# Shaping an antibody against a DUF1840 protein

Let's begin with an arginine. It sits on a strand of our target, a DUF1840 domain-containing protein from Burkholderiaceae, where it meets acidic side chains from both chains of an antibody Fv.

Here is the target: MVVTFRSSAAPDIVMLRDLAHYLLGLVGKTLDVRGVILADELPGAITRLEQAIREDTARENAHERSTRMLHTDDPPHPGELAQRAWPLLDMMREACKQGRNVMWVM

And here is the starting antibody: VH: EVQLVQSGAEVKKPGSSVKVSCKASGGSFNNYPISWVRQAPGQGLEWMGGIFPELDEANYAQKFQGRVTITADESTSTAYMELSSLRSEDTAVYYCAREDIAEQWIDSWGQGTLVTVSS VL: NFMLTQPHSVSESPGKTVTISCTRSSGSIDDYYVYWYQQRPGSAPTTVIYRNSYRRSGVPDRFSGSIDSSSNSASLTISGLKTEDEADYYCQSDGERQLSMVFGGGTKLTVL

Modelled complex:
């Protein structure tokens, strides 16, 4: 049901399995009972997650422009991926800075 | 190729303690959980406890809680298992085992350390 | 808490096929990985099967692992038995505590 992300660089993060599966997929990992993003993998993983957030934001901005032309009263939502990914991205950045791994357990 | 090299055989008296070392060579240390598994003569395998070296966090089997201490030293790539208040039934071969957490399997076993507890 | 039950011993002739069972006492076998270790006399165990059915590199494909949901059990099957297959075999799954390992009682395979 839940996945716990752990690093010596940051406090634990608990999230629901579906969100963890999605975020790990974005960085090229497959969710299983446990795993690791190695310190030397973190720069690439951070870049992939940041790019996914930018693309999500770009899609929402494009949707907002299209909605504004067709349905001007609908308020846009901010980038939901950025908000949902933030705790893990912050952990990954801090772990990368300290040369530490990010692990997860179910 | 990673090898786990354990300290040598020991003969101990009842009531004393033993500390077995397990040195990893040829690979990263702090990325891999280390478990300690023992095997009494003619018996099966029994998990005693394990450690996440980077987190410095150990977990123990209930049977050994209070008698076993597992530690890791990143600077020497060495895990330790200390068993106190030894009894004759603690006579066993003690193994360390390393998990490849990415692939989720034990990829290395130490050669084993015989600990004999006799009066 | 659960137990993994294996037969004490099995024997079979060279060239034949043997199956070693591993029955889980509680919880579904489908929810947990099963591992298999080979231990020759005087040696440390070695992993032969991990995550139910994957073979460790270098393990012959005549070794296979499988899960049977209906009997709540795992099996190690060795076909084309050779005398060097004579060893003790243990199944294992993760326990409740992190890193914990629950082993079956072990099965002595004799190749006659």

That arginine is R34. Numbering runs sequentially along each chain, without a standard antibody scheme. Every structure and effect we discuss is computed from a predicted interface, not measured. We compare each mutant with the baseline, the best design so far.

## Around R34

We start in CDR-H3 with heavy-chain E99Q. The glutamate lies against target R34 and forms a salt bridge with it. When this swap is introduced, the predicted complex is far weaker. No reliable binding arrangement emerges. Glutamine keeps roughly the shape but drops the charge, so the charge probably matters here.

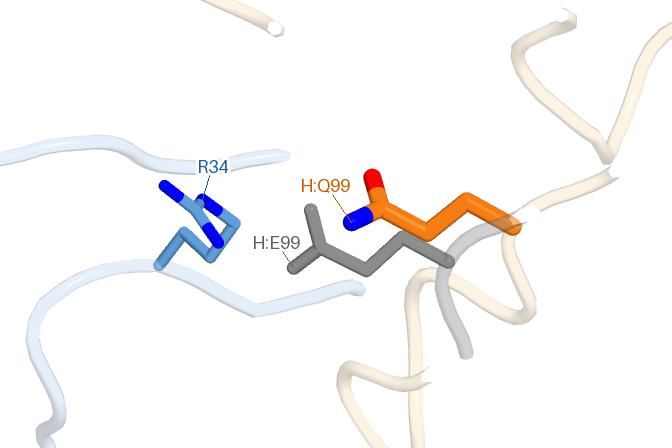
Heavy-chain E99Q beside target R34, with the old side chain gray, the new one orange and the target in blue. Here and below, any dashes link polar atoms that lie close in one sampled model; the text goes by what most predictions agree on, which may be fewer bonds.

Next is light-chain Q98E, in CDR-L3, where the glutamine rests on target V105. With this swap, the antibody is likely on par with the baseline. The glutamate only grazes V105, suggesting that little depends on that contact. We keep the glutamine.

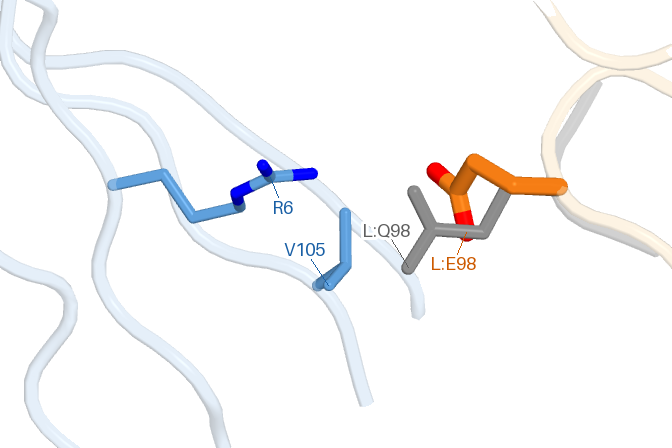
Light-chain Q98E with target R6 and V105.

Now we pair heavy-chain F52R with light-chain Y33N. The CDR-H2 phenylalanine touches target M103, while the CDR-L1 tyrosine lies against target D32 and V33 and hydrogen-bonds to D32. Assessed for binding, this mutant is predicted to hold on far less strongly. Its placement is uncertain. Losing either aromatic ring could be responsible, as could adding positive charge near target R34.

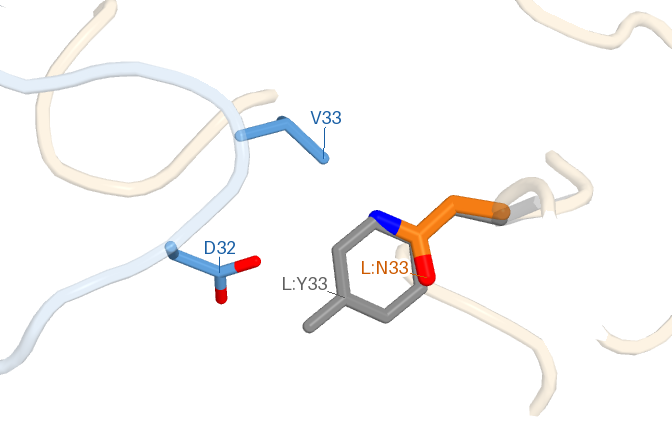
Light-chain Y33N, laid onto the earlier design's pose, with target D32 and V33.

Consider heavy-chain A102I with light-chain D94M. The CDR-H3 alanine just brushes target V36, and the CDR-L3 aspartate forms a salt bridge with target R34. This mutant is expected to lose a great deal of affinity. We get no dependable pose. Removing a charged partner of R34 is a plausible cause, though the larger isoleucine might also crowd the interface.

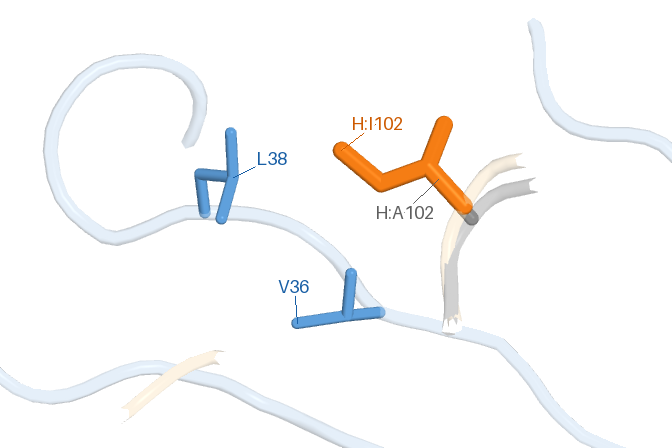
Heavy-chain A102I with target V36 and L38.

## The strands under CDR-H2 and CDR-H3

Take heavy-chain E57D and I101L together. The CDR-H2 glutamate makes a salt bridge to target R6, and the CDR-H3 isoleucine lies along target R34, G35 and V36. This mutant is predicted to bind better, and it becomes the baseline. The shorter aspartate keeps the bridge and also nestles against R6, while leucine keeps the strand contacts and reaches target M103. Nearby, heavy-chain E54 gains contact with M103 as heavy-chain F52 gives it up. A closer fit may explain the gain, but we cannot credit either swap alone.

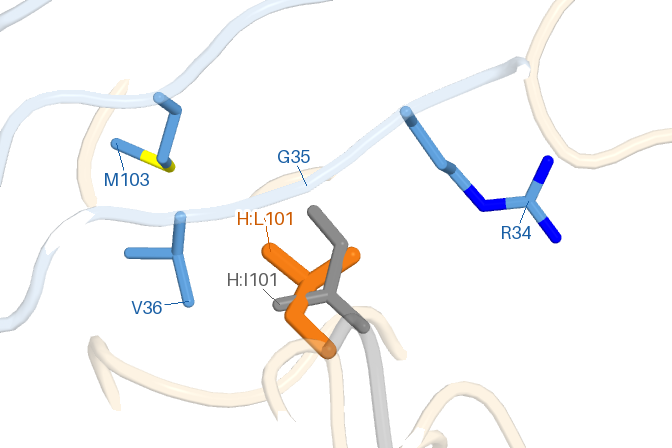
Heavy-chain I101L with target R34, G35, V36 and M103.

Further along CDR-H3 comes heavy-chain Q104P, replacing a glutamine that touches and hydrogen-bonds to target D32. Basically, this swap leaves predicted binding about where it was. Proline makes no lasting target contact, but salt bridges appear elsewhere, from light-chain R51 to target D32 and from heavy-chain E54 to target R100. Perhaps these compensate, or perhaps the glutamine contributes little. The baseline stays.

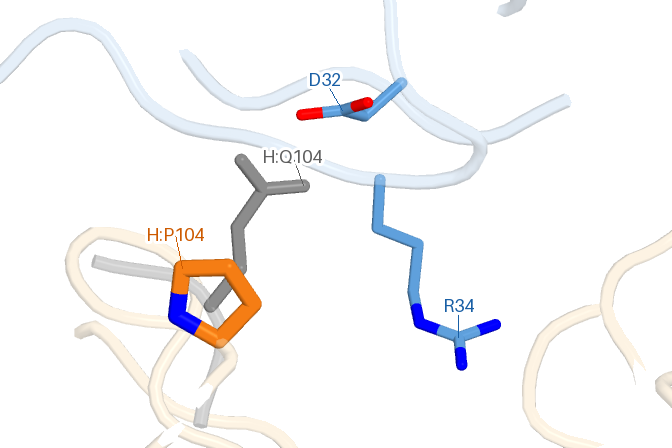
Heavy-chain Q104P with target D32 and R34.

Now heavy-chain F52Q joins heavy-chain E99D. In this baseline the phenylalanine leans on target V105, and the glutamate still pairs with target R34. When both swaps go in, the modelled complex is weaker. The glutamine touches target M103 and the aspartate keeps the salt bridge, but light-chain L99 loses contact with R34. The missing ring or the shorter acid may loosen the fit.

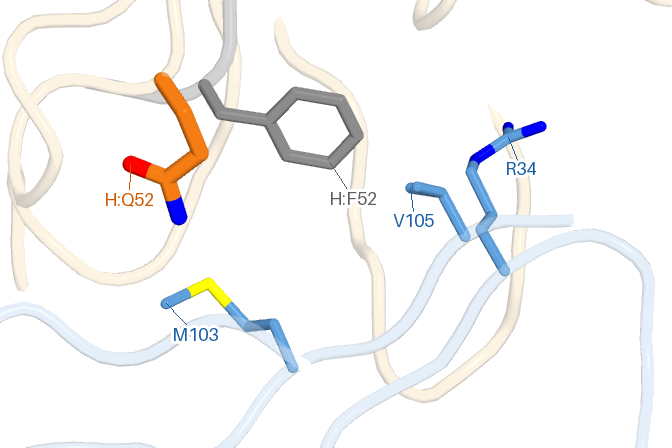
Heavy-chain F52Q with target R34, M103 and V105.

What about heavy-chain F52R with heavy-chain A102W? The phenylalanine sits against target V105, and the alanine scarcely reaches target V36. These swaps likely make a far poorer binder than the baseline. There is no trustworthy pose to inspect. An arginine might be repelled by target R34, and tryptophan might be too bulky, but we cannot separate the effects.

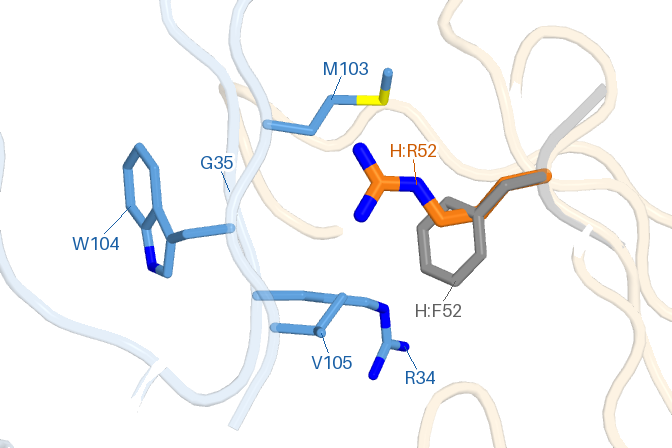
Heavy-chain F52R, laid onto the earlier design's pose, with target R34, G35, M103, W104 and V105.

Next is heavy-chain Q104L, again replacing the glutamine that hydrogen-bonds to target D32. When we assess binding, this mutant is predicted to hold the target far more strongly, and we carry it forward. Leucine gives up the hydrogen bond and spreads across target D32, V33 and R34. Even charged residues offer carbon surfaces, so the likely benefit is nonpolar packing along this stretch, which proline does not supply.

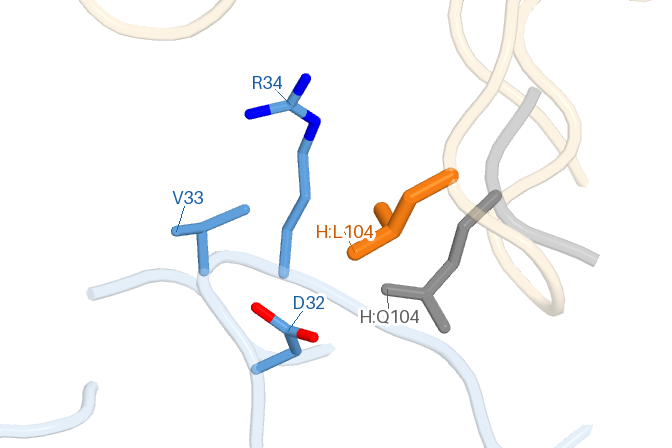
Heavy-chain Q104L with target D32, V33 and R34.

## From V105 to the R6 and N101 patches

On this baseline we revisit light-chain Q98E, whose glutamine still meets target V105. The mutant is expected to keep roughly the same affinity. This time the glutamate retains the V105 contact, and its charge apparently adds nothing. We stay with glutamine.

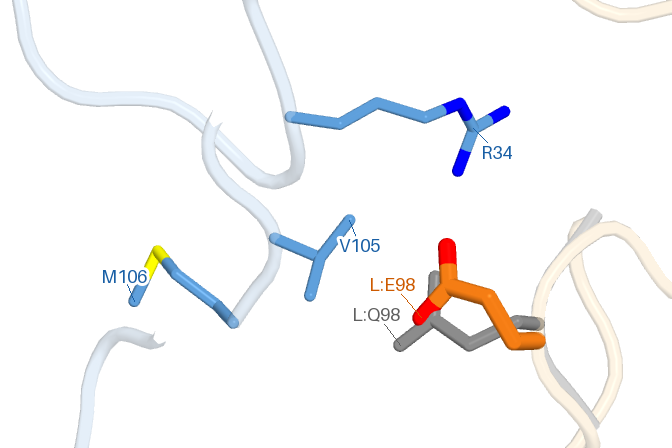
Light-chain Q98E with target R34, V105 and M106.

In CDR-H2, heavy-chain L55K replaces a leucine tucked against target R6, S7 and M103. The mutant is predicted to bind far worse. The antibody adopts a different pose, with the lysine against target S66. A positive charge probably suits neither the nonpolar M103 nor the positive R6 at the original site.

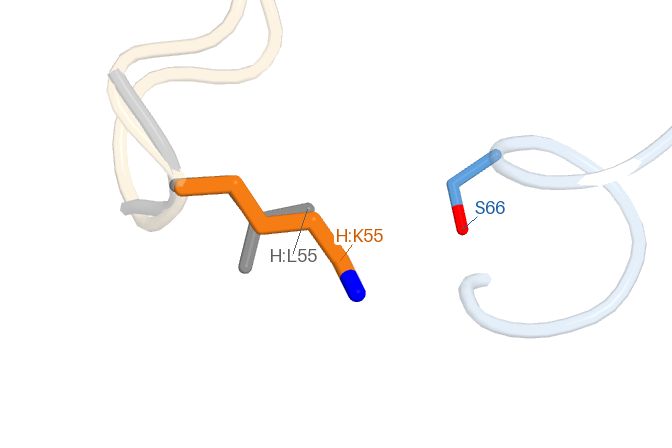
Heavy-chain L55K with target S66, the old binder laid onto the new pose.

Now take heavy-chain N31Y with heavy-chain L55F. The CDR-H1 asparagine touches target L38 and hydrogen-bonds to target N101, and the leucine sits on R6, S7 and M103 as before. Basically, this pair pushes predicted binding sharply downward. Tyrosine contacts target V36 and L38 but loses the hydrogen bond, while phenylalanine keeps the leucine's partners and adds target S8. The lost bond or the added bulk may outweigh the wider contact.

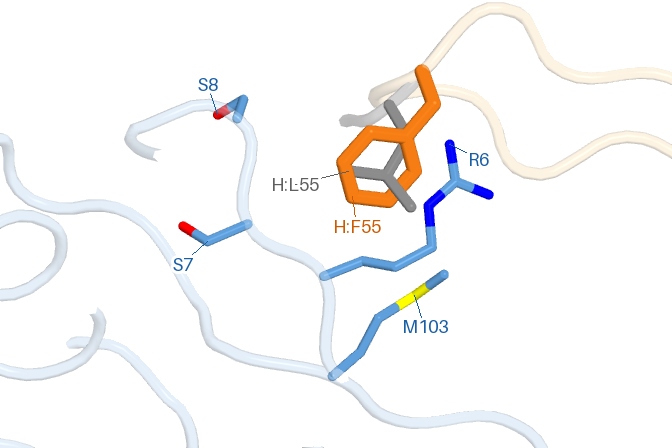
Heavy-chain L55F with target R6, S7, S8 and M103.

## The rim and the heavy-chain loops

We turn to light-chain R56P and Q98P. The CDR-L2 arginine has no consistent target contact, and the glutamine touches target V105. When these swaps are introduced, the predicted complex is about as tight as before. Neither proline engages the target steadily, again suggesting that this V105 contact is dispensable. Neither is kept.

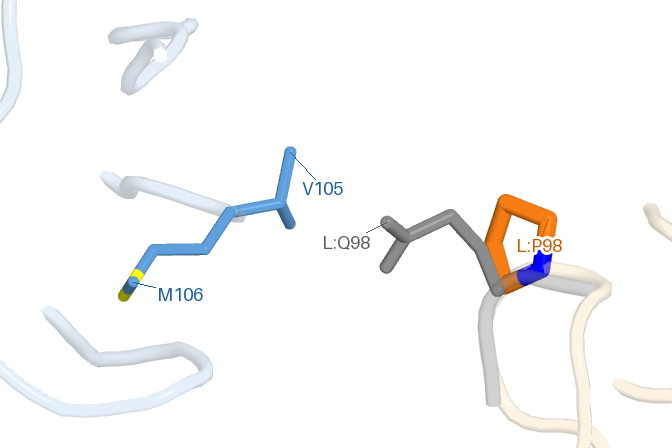
Light-chain Q98P with target V105 and M106.

Next come heavy-chain N31Q and L104Y. The asparagine meets target L38 and N101, and the leucine covers target D32, V33 and R34. With this pair, we likely have a far poorer binder. The longer glutamine still touches L38 and N101, but without the hydrogen bond. Tyrosine stays on V33 and R34 and hydrogen-bonds to R34, but leaves D32. Either larger side chain could be disturbing a close fit.

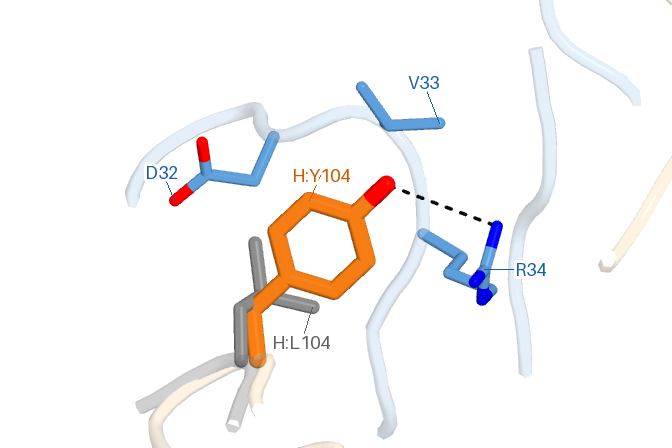
Heavy-chain L104Y with target D32, V33 and R34.

Light-chain N52D changes a CDR-L2 asparagine with no regular partner on the target. As for binding, the mutant is computed to hold about as strongly as the baseline, which we retain. The aspartate finds no partner either, and is probably too distant for its charge to matter.

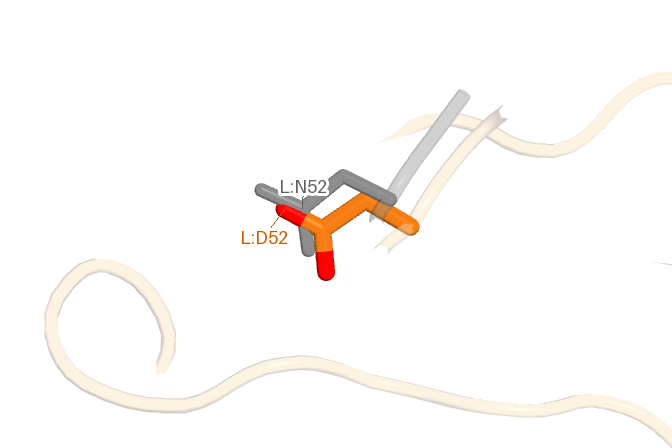
Light-chain N52D, with no target residue near enough to draw.

Consider heavy-chain N31F with heavy-chain L101T. The asparagine touches target L38 and hydrogen-bonds to N101, while the leucine lines target R34, G35 and V36. This mutant is expected to lose much of its affinity. The pose shifts: phenylalanine meets target R59, and threonine lies against target N61 and A62, hydrogen-bonding to the backbone of A58. Losing the N101 bond, the nonpolar cover on the strand, or both may unseat the antibody.

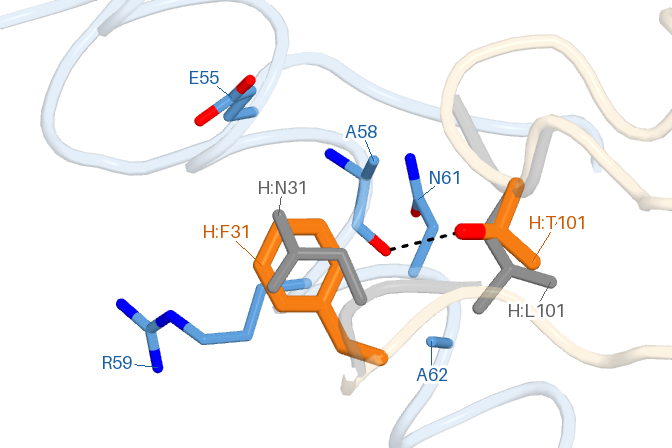
Heavy-chain L101T and N31F with target E55, A58, R59, N61 and A62, the old binder laid onto the new pose.

Now we pair heavy-chain S28T with light-chain Q98P. The CDR-H1 serine makes no sustained target contact, and the glutamine rests on target V105. This mutant is predicted to bind about as well as the baseline. Neither new residue holds on to the target, so both positions appear peripheral, and we keep neither swap.

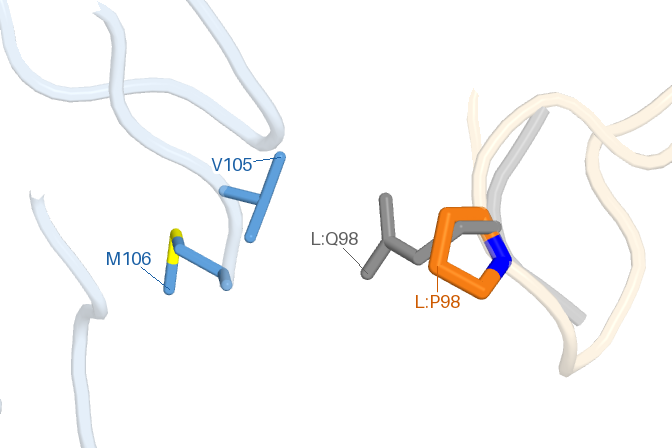
Light-chain Q98P with target V105 and M106.

## The whole interface

The best design carries heavy-chain E57D, I101L and Q104L. It is predicted to bind far better than the start, with a confidently modelled interface.

Here is its sequence: VH: EVQLVQSGAEVKKPGSSVKVSCKASGGSFNNYPISWVRQAPGQGLEWMGGIFPELDDANYAQKFQGRVTITADESTSTAYMELSSLRSEDTAVYYCAREDLAELWIDSWGQGTLVTVSS VL: NFMLTQPHSVSESPGKTVTISCTRSSGSIDDYYVYWYQQRPGSAPTTVIYRNSYRRSGVPDRFSGSIDSSSNSASLTISGLKTEDEADYYCQSDGERQLSMVFGGGTKLTVL

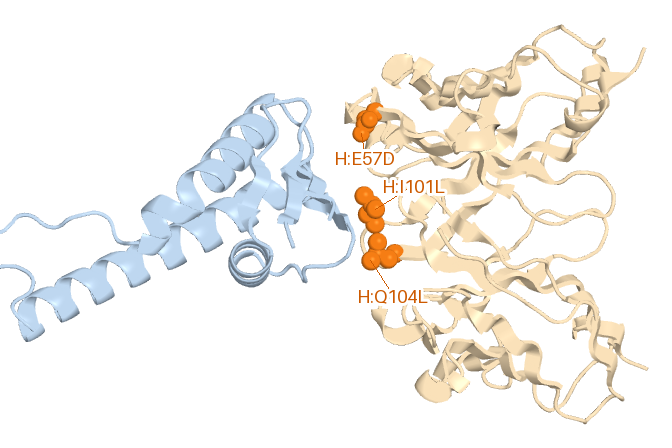
The final complex, target pale blue and binder pale orange, with heavy-chain E57D, I101L and Q104L as orange spheres.

So what does this target want? The predictions favor acids facing its arginines: heavy-chain E99 and light-chain D94 at R34, heavy-chain D57 at R6, and heavy-chain E74 at R100. Only E99 is tested alone, and E74 is never varied.

They also favor aliphatic packing beside those charges. The clearest case is leucine at heavy-chain 104, over target D32 to R34, accompanied by heavy-chain L101 along the strand and L55 against target M103. Paired swaps suggest, less firmly, keeping heavy-chain N31 for its hydrogen bond, heavy-chain 102 small, and heavy-chain 52 and light-chain 33 aromatic.

Swaps at light-chain 98 and in CDR-L2 make little predicted difference. What the predictions warn against is neutralizing the partners of R34, putting positive charge on the contact face of CDR-H2, and, more tentatively, introducing bulky rings where smaller side chains already fit.